# Editing a minibinder against a bacterial DUF2262 protein

The binder covers a stretch of β-strands and adjoining loops on a bacterial DUF2262 domain-containing protein, a surface where acidic side chains lie among hydrophobic ones.

Target sequence: MWDRKNEDRPGRYGDLGKFITDPDKLELDQHALVYISAEEDYDIAVDLEGQEEKFDALRPSIAFVAKNICRLDDLVQRYDRERERGGGRFPYSLNLVYVDEPYLILEYCGMIENTTFDVVFRREDGKFILEGFGMRNNLPPDWSVEFA

Starting minibinder, 63 residues: MTRKGRMYEKVREFRELQAARGIPDDDYEVRQLDPDDPDSPYALVDRDGNVVPLQEELRRLRA

Backbone model:
């Protein structure tokens, strides 16, 4: 039902159809990762950091992140373009997600191996509020994504 | 909460305490000390690449 064709472009990860938004379909792998990509694009995962026992309690939160992940990534790219500027293309791929309420942390991987770049959101008032972008960890609350 | 989440929770407190004391804002990054070892600890690193002794700084600022 929800469709972003006539607003902003869906972004590089496509629309919600690629993501696992049903909490009952999420699966925990042997490395404490929960992939949220629905099809052949299983490169984005929530990392539980060995806290496998928390998986069942986190299923709704992980699925909720999956519902919002495309719009979150779009905001990250827009913020970078408008406030950080590095040329034309955002040179990072979203790799790992940490669901640490009230924080949601998106770990991006750079073009250079083993380079990571964190984008930090905080959940508040029905929004994901951008608080951190790499070394800038005290952003004013001007950039946000409303909950889907 | 993951170790990374706990780091950002501490970073927020650190920046709030600095602001309350009028200490100028600065850029800091949460970084894993050995990126090739997923079990290596996280640290807060300043612009110059120096590791911030975060627990000591928090104790000092809380006093």

Each candidate is made from the best design so far, called the parent, and compared with it. All structures and changes in binding are computed predictions that have not been checked by experiment.

## 1. G5P, D25H and V45A

Binder G5, in the first helix, hydrogen-bonds through its backbone to target D100. Binder D25, in a loop, and V45, in the second strand, graze target N138 and M135, respectively.

The candidate scores far below the parent and has no reliable placement on the target. Proline lacks a backbone NH and may break the bond to target D100, though the other edits could contribute.

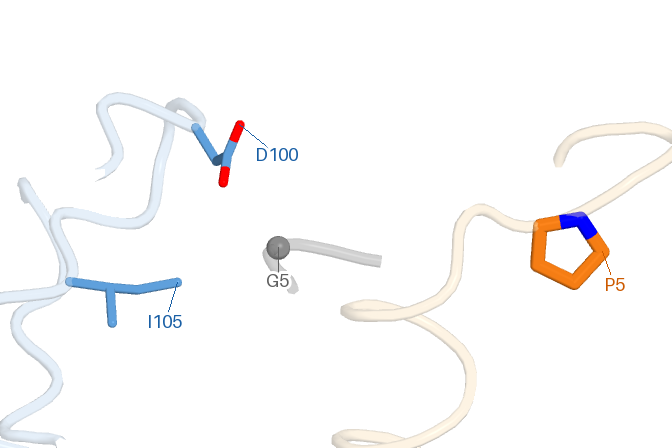
G5P laid onto the parent's pose, with the old residue gray, the new one orange, and target D100 and I105 blue. These views use one predicted model apiece and draw its polar contacts as dashes; the text follows the consensus of the predictions, so the two can differ.

## 2. R3T, R15L and D27P

In the binder's first helix, R3 forms a salt bridge with target E49, and R15 rests against target N137 and N138. Binder loop residue D27 contacts target M135 and pairs with target R136.

By the model, this candidate is far less likely to bind, and its position is uncertain. Removing two salt bridges together is a plausible cause.

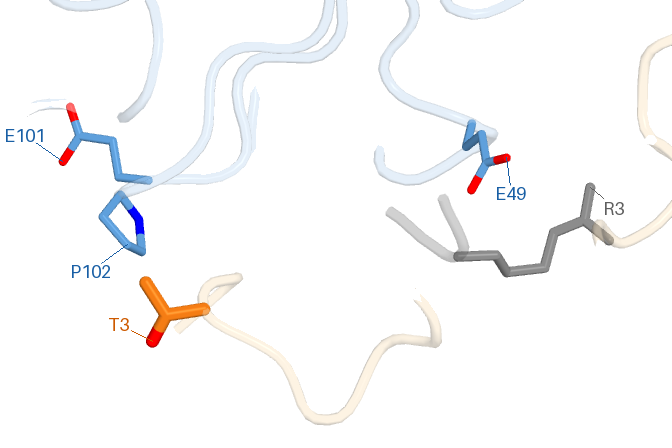
R3T overlaid on the parent's pose, near target E49, E101 and P102.

## 3. R15Y and D27E

These edits replace the binder arginine beside target N137 and N138 and lengthen the acid paired with target R136.

The result scores far below the parent, with no dependable complex. Glutamate keeps the negative charge, so its extra reach or the swap of arginine for a rigid ring may be responsible.

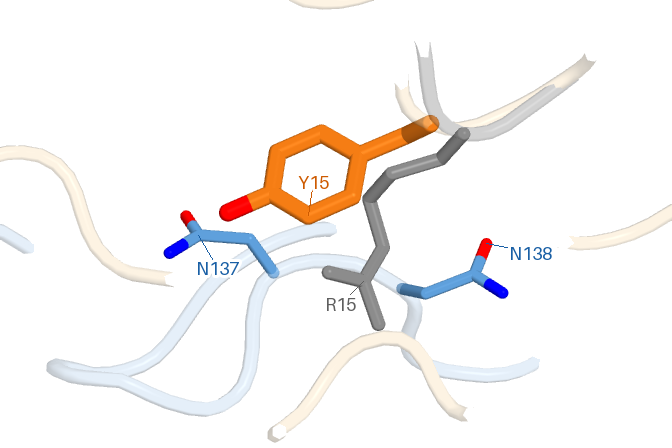
R15Y on the parent's pose, with target N137 and N138.

## 4. Y8R, V11L and E29D

Binder Y8, in the first helix, lies on target I105 and V120 and hydrogen-bonds to target D118. Binder V11, a turn along, skims target N137, while binder E29, in the first strand, contacts target M135.

Binding is far less likely by the model, which settles on no clear pose. Arginine probably suits the hydrophobic patch less than tyrosine does, although its effect is not isolated.

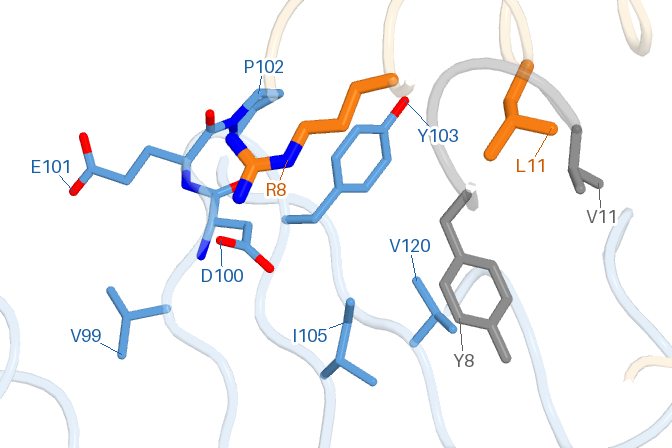
Y8R and V11L on the parent's pose, with target residues including Y103, I105 and V120.

## 5. T2L, G5F and R15T

Binder T2, just before the first helix, sits against target E49 and Y98 and hydrogen-bonds to target D100. Binder G5 also bonds to that aspartate, and binder R15 meets target N137 and N138.

This combination scores far below the parent and cannot be placed confidently. Leucine lacks threonine's hydroxyl, and two bulky hydrophobic groups may crowd target D100.

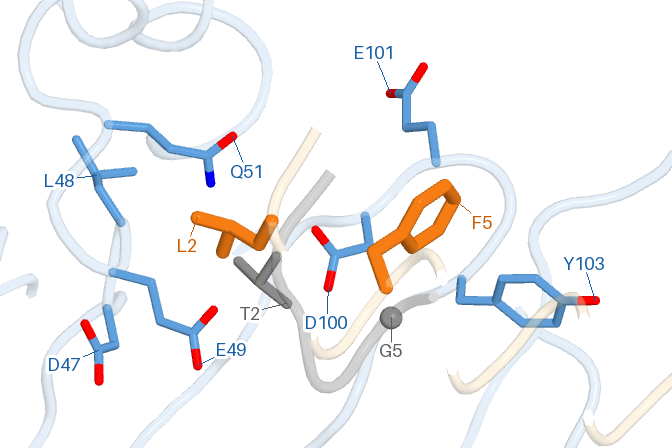
T2L and G5F on the parent's pose, with target residues including E49, D100 and Y103.

## 6. E9D and D27S

Binder E9, in the first helix, only brushes target Y103. Binder D27 contacts target M135 and R136.

The model finds the pair far less likely to bind and offers no trustworthy pose. Aspartate may weaken the helix, or serine may be too short to maintain the loop's contacts.

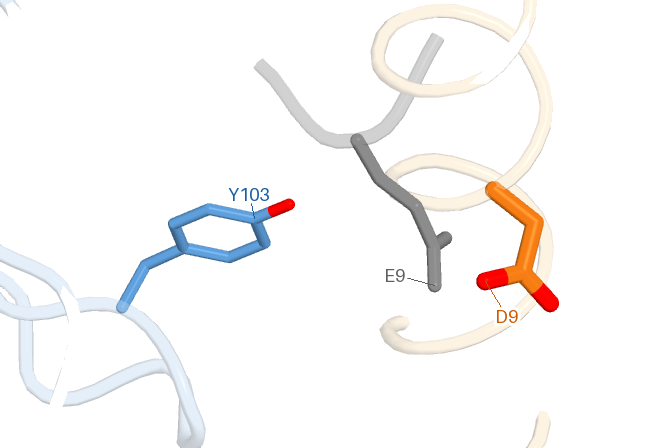
E9D overlaid on the parent's pose beside target Y103.

## 7. K4T, Y8V and D27R

Binder K4, in the first helix, lies along target Y98 and I105 and forms salt bridges with target E107 and D118. Binder Y8 covers target I105 and V120, and binder D27 pairs with target R136.

The candidate falls far below the parent, its placement unresolved. Lost salt bridges, reduced packing and repulsion from target R136 are all possible causes.

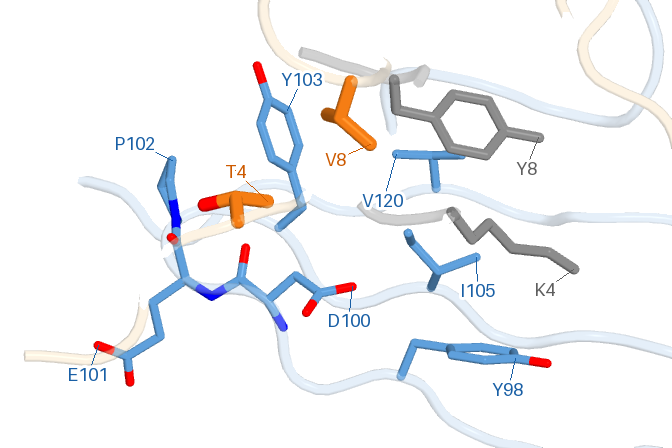
K4T and Y8V on the parent's pose, with target residues including Y98, I105 and V120.

## 8. T2H, G5K and R15Y

Binder T2 and G5 both hydrogen-bond to target D100, while binder R15 leans on target N137 and N138.

These edits score far below the parent and yield no reliable complex. Lysine might complement the aspartate's charge, but, as in candidate 5, larger side chains at binder positions 2 and 5 may not fit.

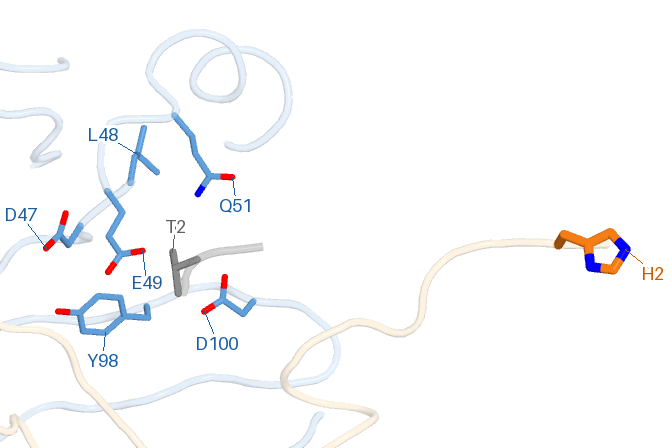
T2H on the parent's pose, with target residues including E49, Y98 and D100.

## 9. D25Q, D27Q and V52I

Binder D25 grazes target N138, and binder D27 contacts target M135 and R136. Binder V52, in the third strand, has no lasting target contact.

The candidate scores above the parent and replaces it, carrying all three edits forward.

Binder Q25 now hydrogen-bonds to target N138. Binder Q27 stays against target M135 without the salt bridge, and binder V11 and Y28 gain packing against target N137. Neutral amides may let the loop sit more snugly, though no edit can take sole credit. The bridge to target R136 appears dispensable, so its loss alone is a doubtful explanation for earlier results.

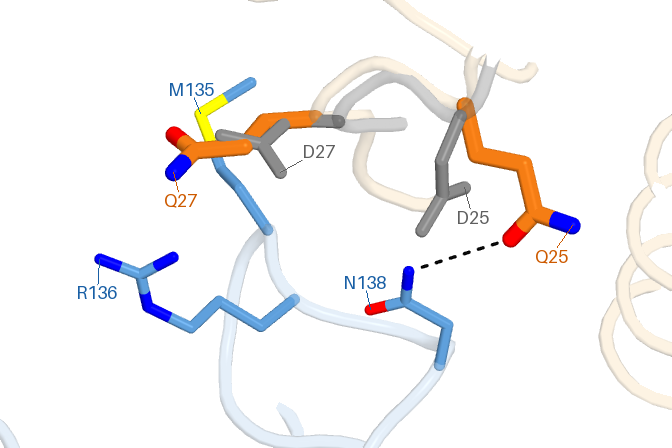
D27Q and D25Q with target M135, R136 and N138.

## 10. D26E, L44M and R47A

Binder D26, in a loop, and L44, in the second strand, have no stable target contacts. Binder loop residue R47 rests on target M135.

By the model, the candidate is far less likely to bind than its new parent, and no pose is convincing. Alanine may give up useful packing, or the edits may disturb the binder's fold.

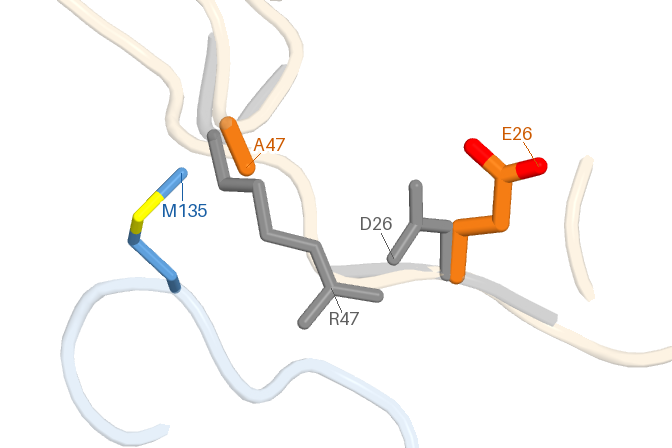
R47A and D26E on the parent's pose, with target M135.

## 11. M1I and Y28F

Binder M1 contacts target Q51 and D100. Binder loop residue Y28 bonds through its backbone to target M135 and N137 and lies against the latter.

This candidate scores below the parent. Both new residues keep the old contacts, so these do not explain the drop.

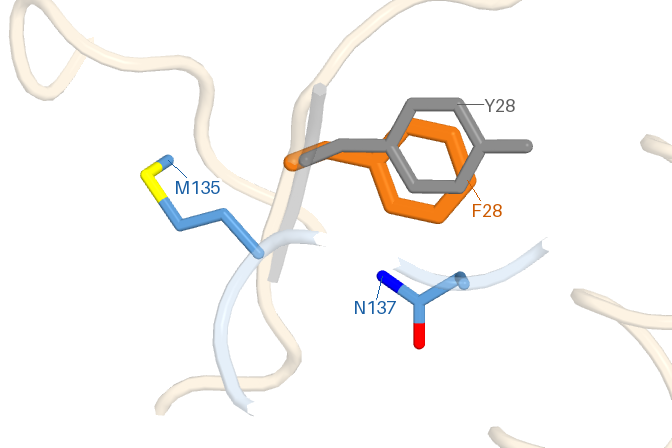
Y28F with target M135 and N137.

## 12. T2S and Q25P

Binder T2 nestles among target E49, Y98 and D100, and binder Q25 hydrogen-bonds to target N138.

The model rates binding far less likely, and the pose moves. Binder S2 keeps its hydrogen bonds to target D100 but loses its packing, while binder R3 loses packing and a backbone bond with target E49. Binder P25 touches target N138 without bonding. Threonine's methyl group may help seat the N-terminus, although proline could also be responsible.

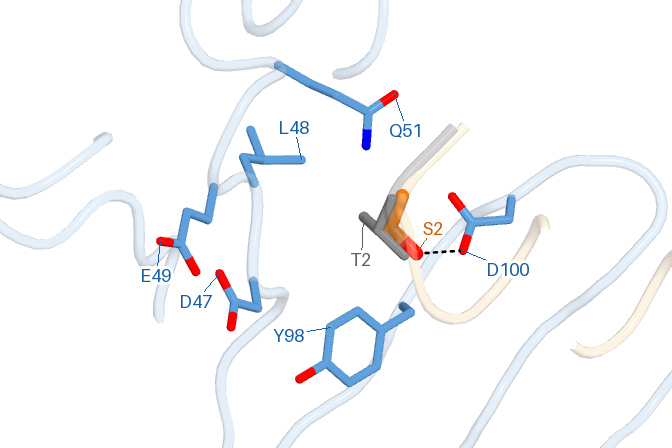
T2S with target residues including E49, Y98 and D100.

## 13. D26E and N50R

Neither binder D26 nor binder N50, in the third strand, touches the target consistently.

The candidate scores about level with the parent, which is retained. Neither new residue forms a lasting contact, probably explaining the tie. Binder Q25 loses its hydrogen bond to target N138, suggesting that this bond is not decisive.

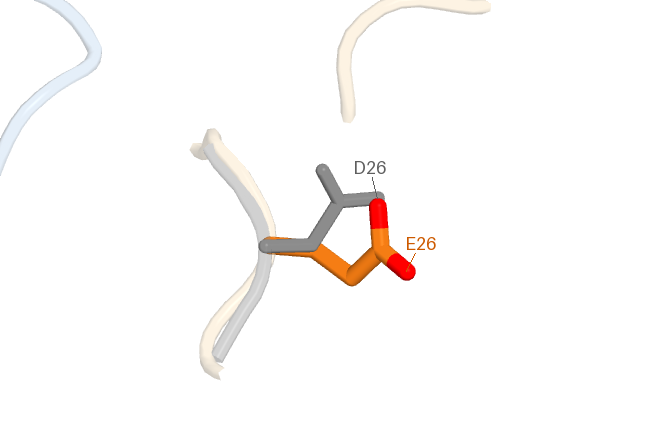
D26E, with no target residue near enough to draw.

## 14. R12K and D46E

Binder R12, in the first helix, forms a salt bridge with target E131 but lies against the like-charged target R122. Binder D46, in the second strand, skims target M135.

Together the edits score far below the parent. Binder K12 keeps the bridge and bonds to target Y103, and binder Y8 gains contacts with target Y103 and E131. However, binder E46 has no lasting contact, and binder T2 and R3 lose packing against target E49, along with R3's backbone bond. Losses at the N-terminus may outweigh the local gains.

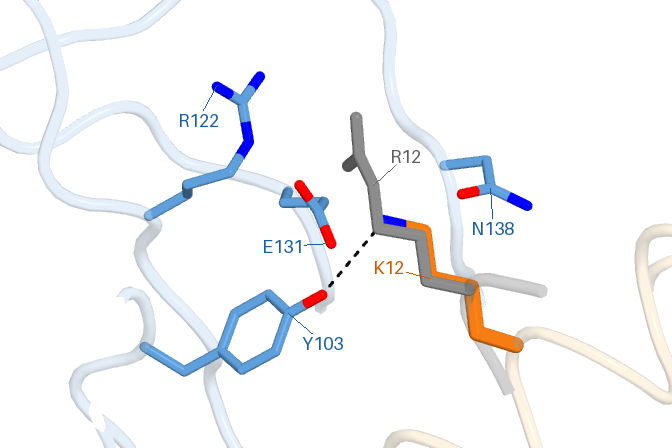
R12K with target Y103, R122, E131 and N138.

## 15. E9D, R12Q and R15D

Binder E9 brushes target Y103, and binder R12 pairs with target E131. In this parent, binder R15 bonds to the backbone of target N137 and contacts target N138.

The candidate is far less likely to bind by the model, with no dependable pose. Making the helix more negative probably suits this acidic surface poorly.

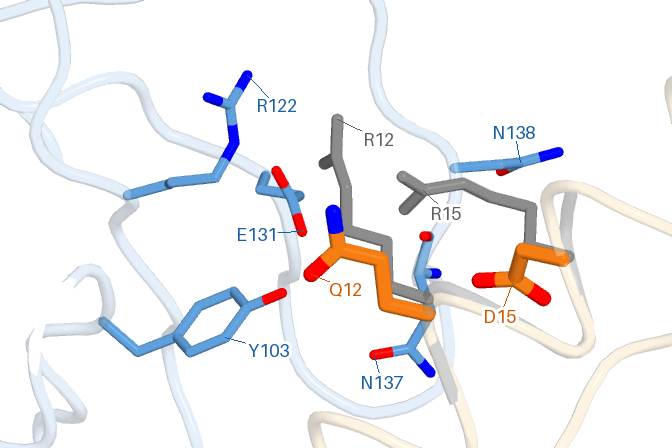
R15D and R12Q on the parent's pose, with target residues including E131, N137 and N138.

## 16. D26E and Q55E

Binder D26, in the loop, and Q55, in the second helix, both lack persistent target contacts.

This pair scores above the parent, and both edits are kept.

Binder E26 only grazes target G134 and R136, and binder E55 makes no lasting contact, but the pose changes. Binder K4 gains a hydrogen bond to target T116, and binder M7 and Y8 settle against target M135 and Y103, respectively. Binder Y8 leaves target I105, and some contacts with target E49 are lost, so such losses need not be harmful. The benefit seems indirect. D26E also appeared in the level-scoring candidate 13, so Q55E may contribute, but neither edit is tested alone.

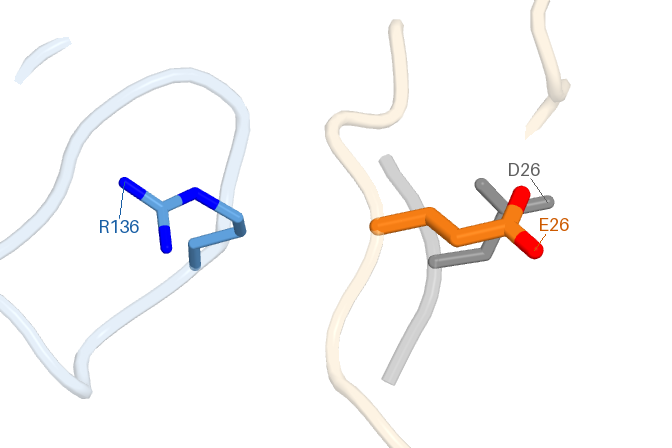
D26E near target R136, with the previous binder laid onto the new pose.

## What this target wants from a binder

Candidate 16 is the best design overall. It carries D25Q, D26E, D27Q, V52I and Q55E and is far more likely to bind than the starting design, by the model.

Final sequence: MTRKGRMYEKVREFRELQAARGIPQEQYEVRQLDPDDPDSPYALVDRDGNVIPLEEELRRLRA

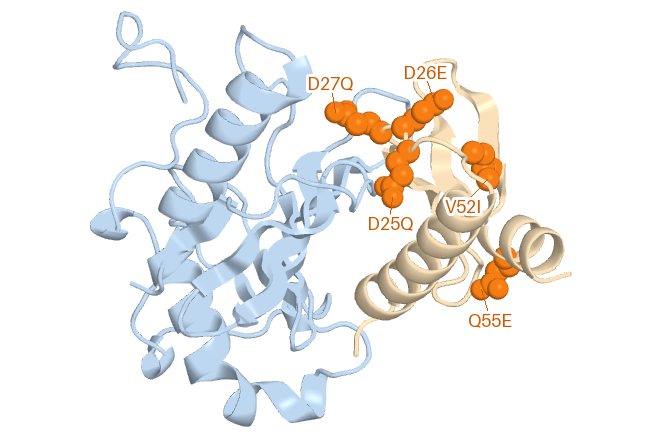
The final complex, with the target pale blue, the binder pale orange, and side chains that differ from the start as orange spheres.

The predictions favor keeping the binder's N-terminus and first helix intact. That means threonine at position 2 and glycine at 5 beside target D100, and tyrosine at 8 against target Y103, V120 and M135. Positive side chains meet the target's acids: binder R3 pairs with target E49, binder K4 with target E107 and D118, and binder R12 with target E131. Binder R15 bonds to the backbone of target M135, whose hydrophobic neighbours include binder M7, V11 and V30.

In the binder's loop, the predictions favor neutral amides at 25 and 27 around a glutamate at 26. In the final pose, binder Q25 bonds to target N137, while binder Q27 bonds to target E84 and lies on target F117 and F133. Binder Y28 and V30 make backbone bonds with target G134 and T116, and the acidic binder E29 bonds to target Y92 and T115.

The predictions disfavor candidates that put bulk or proline near target D100, strip positive charge or the position 8 ring from the first helix, or truncate binder R47. Even the conservative T2S, R12K and Y28F occur only in lower-scoring candidates. Because every candidate combines edits, these preferences for individual positions remain inferences.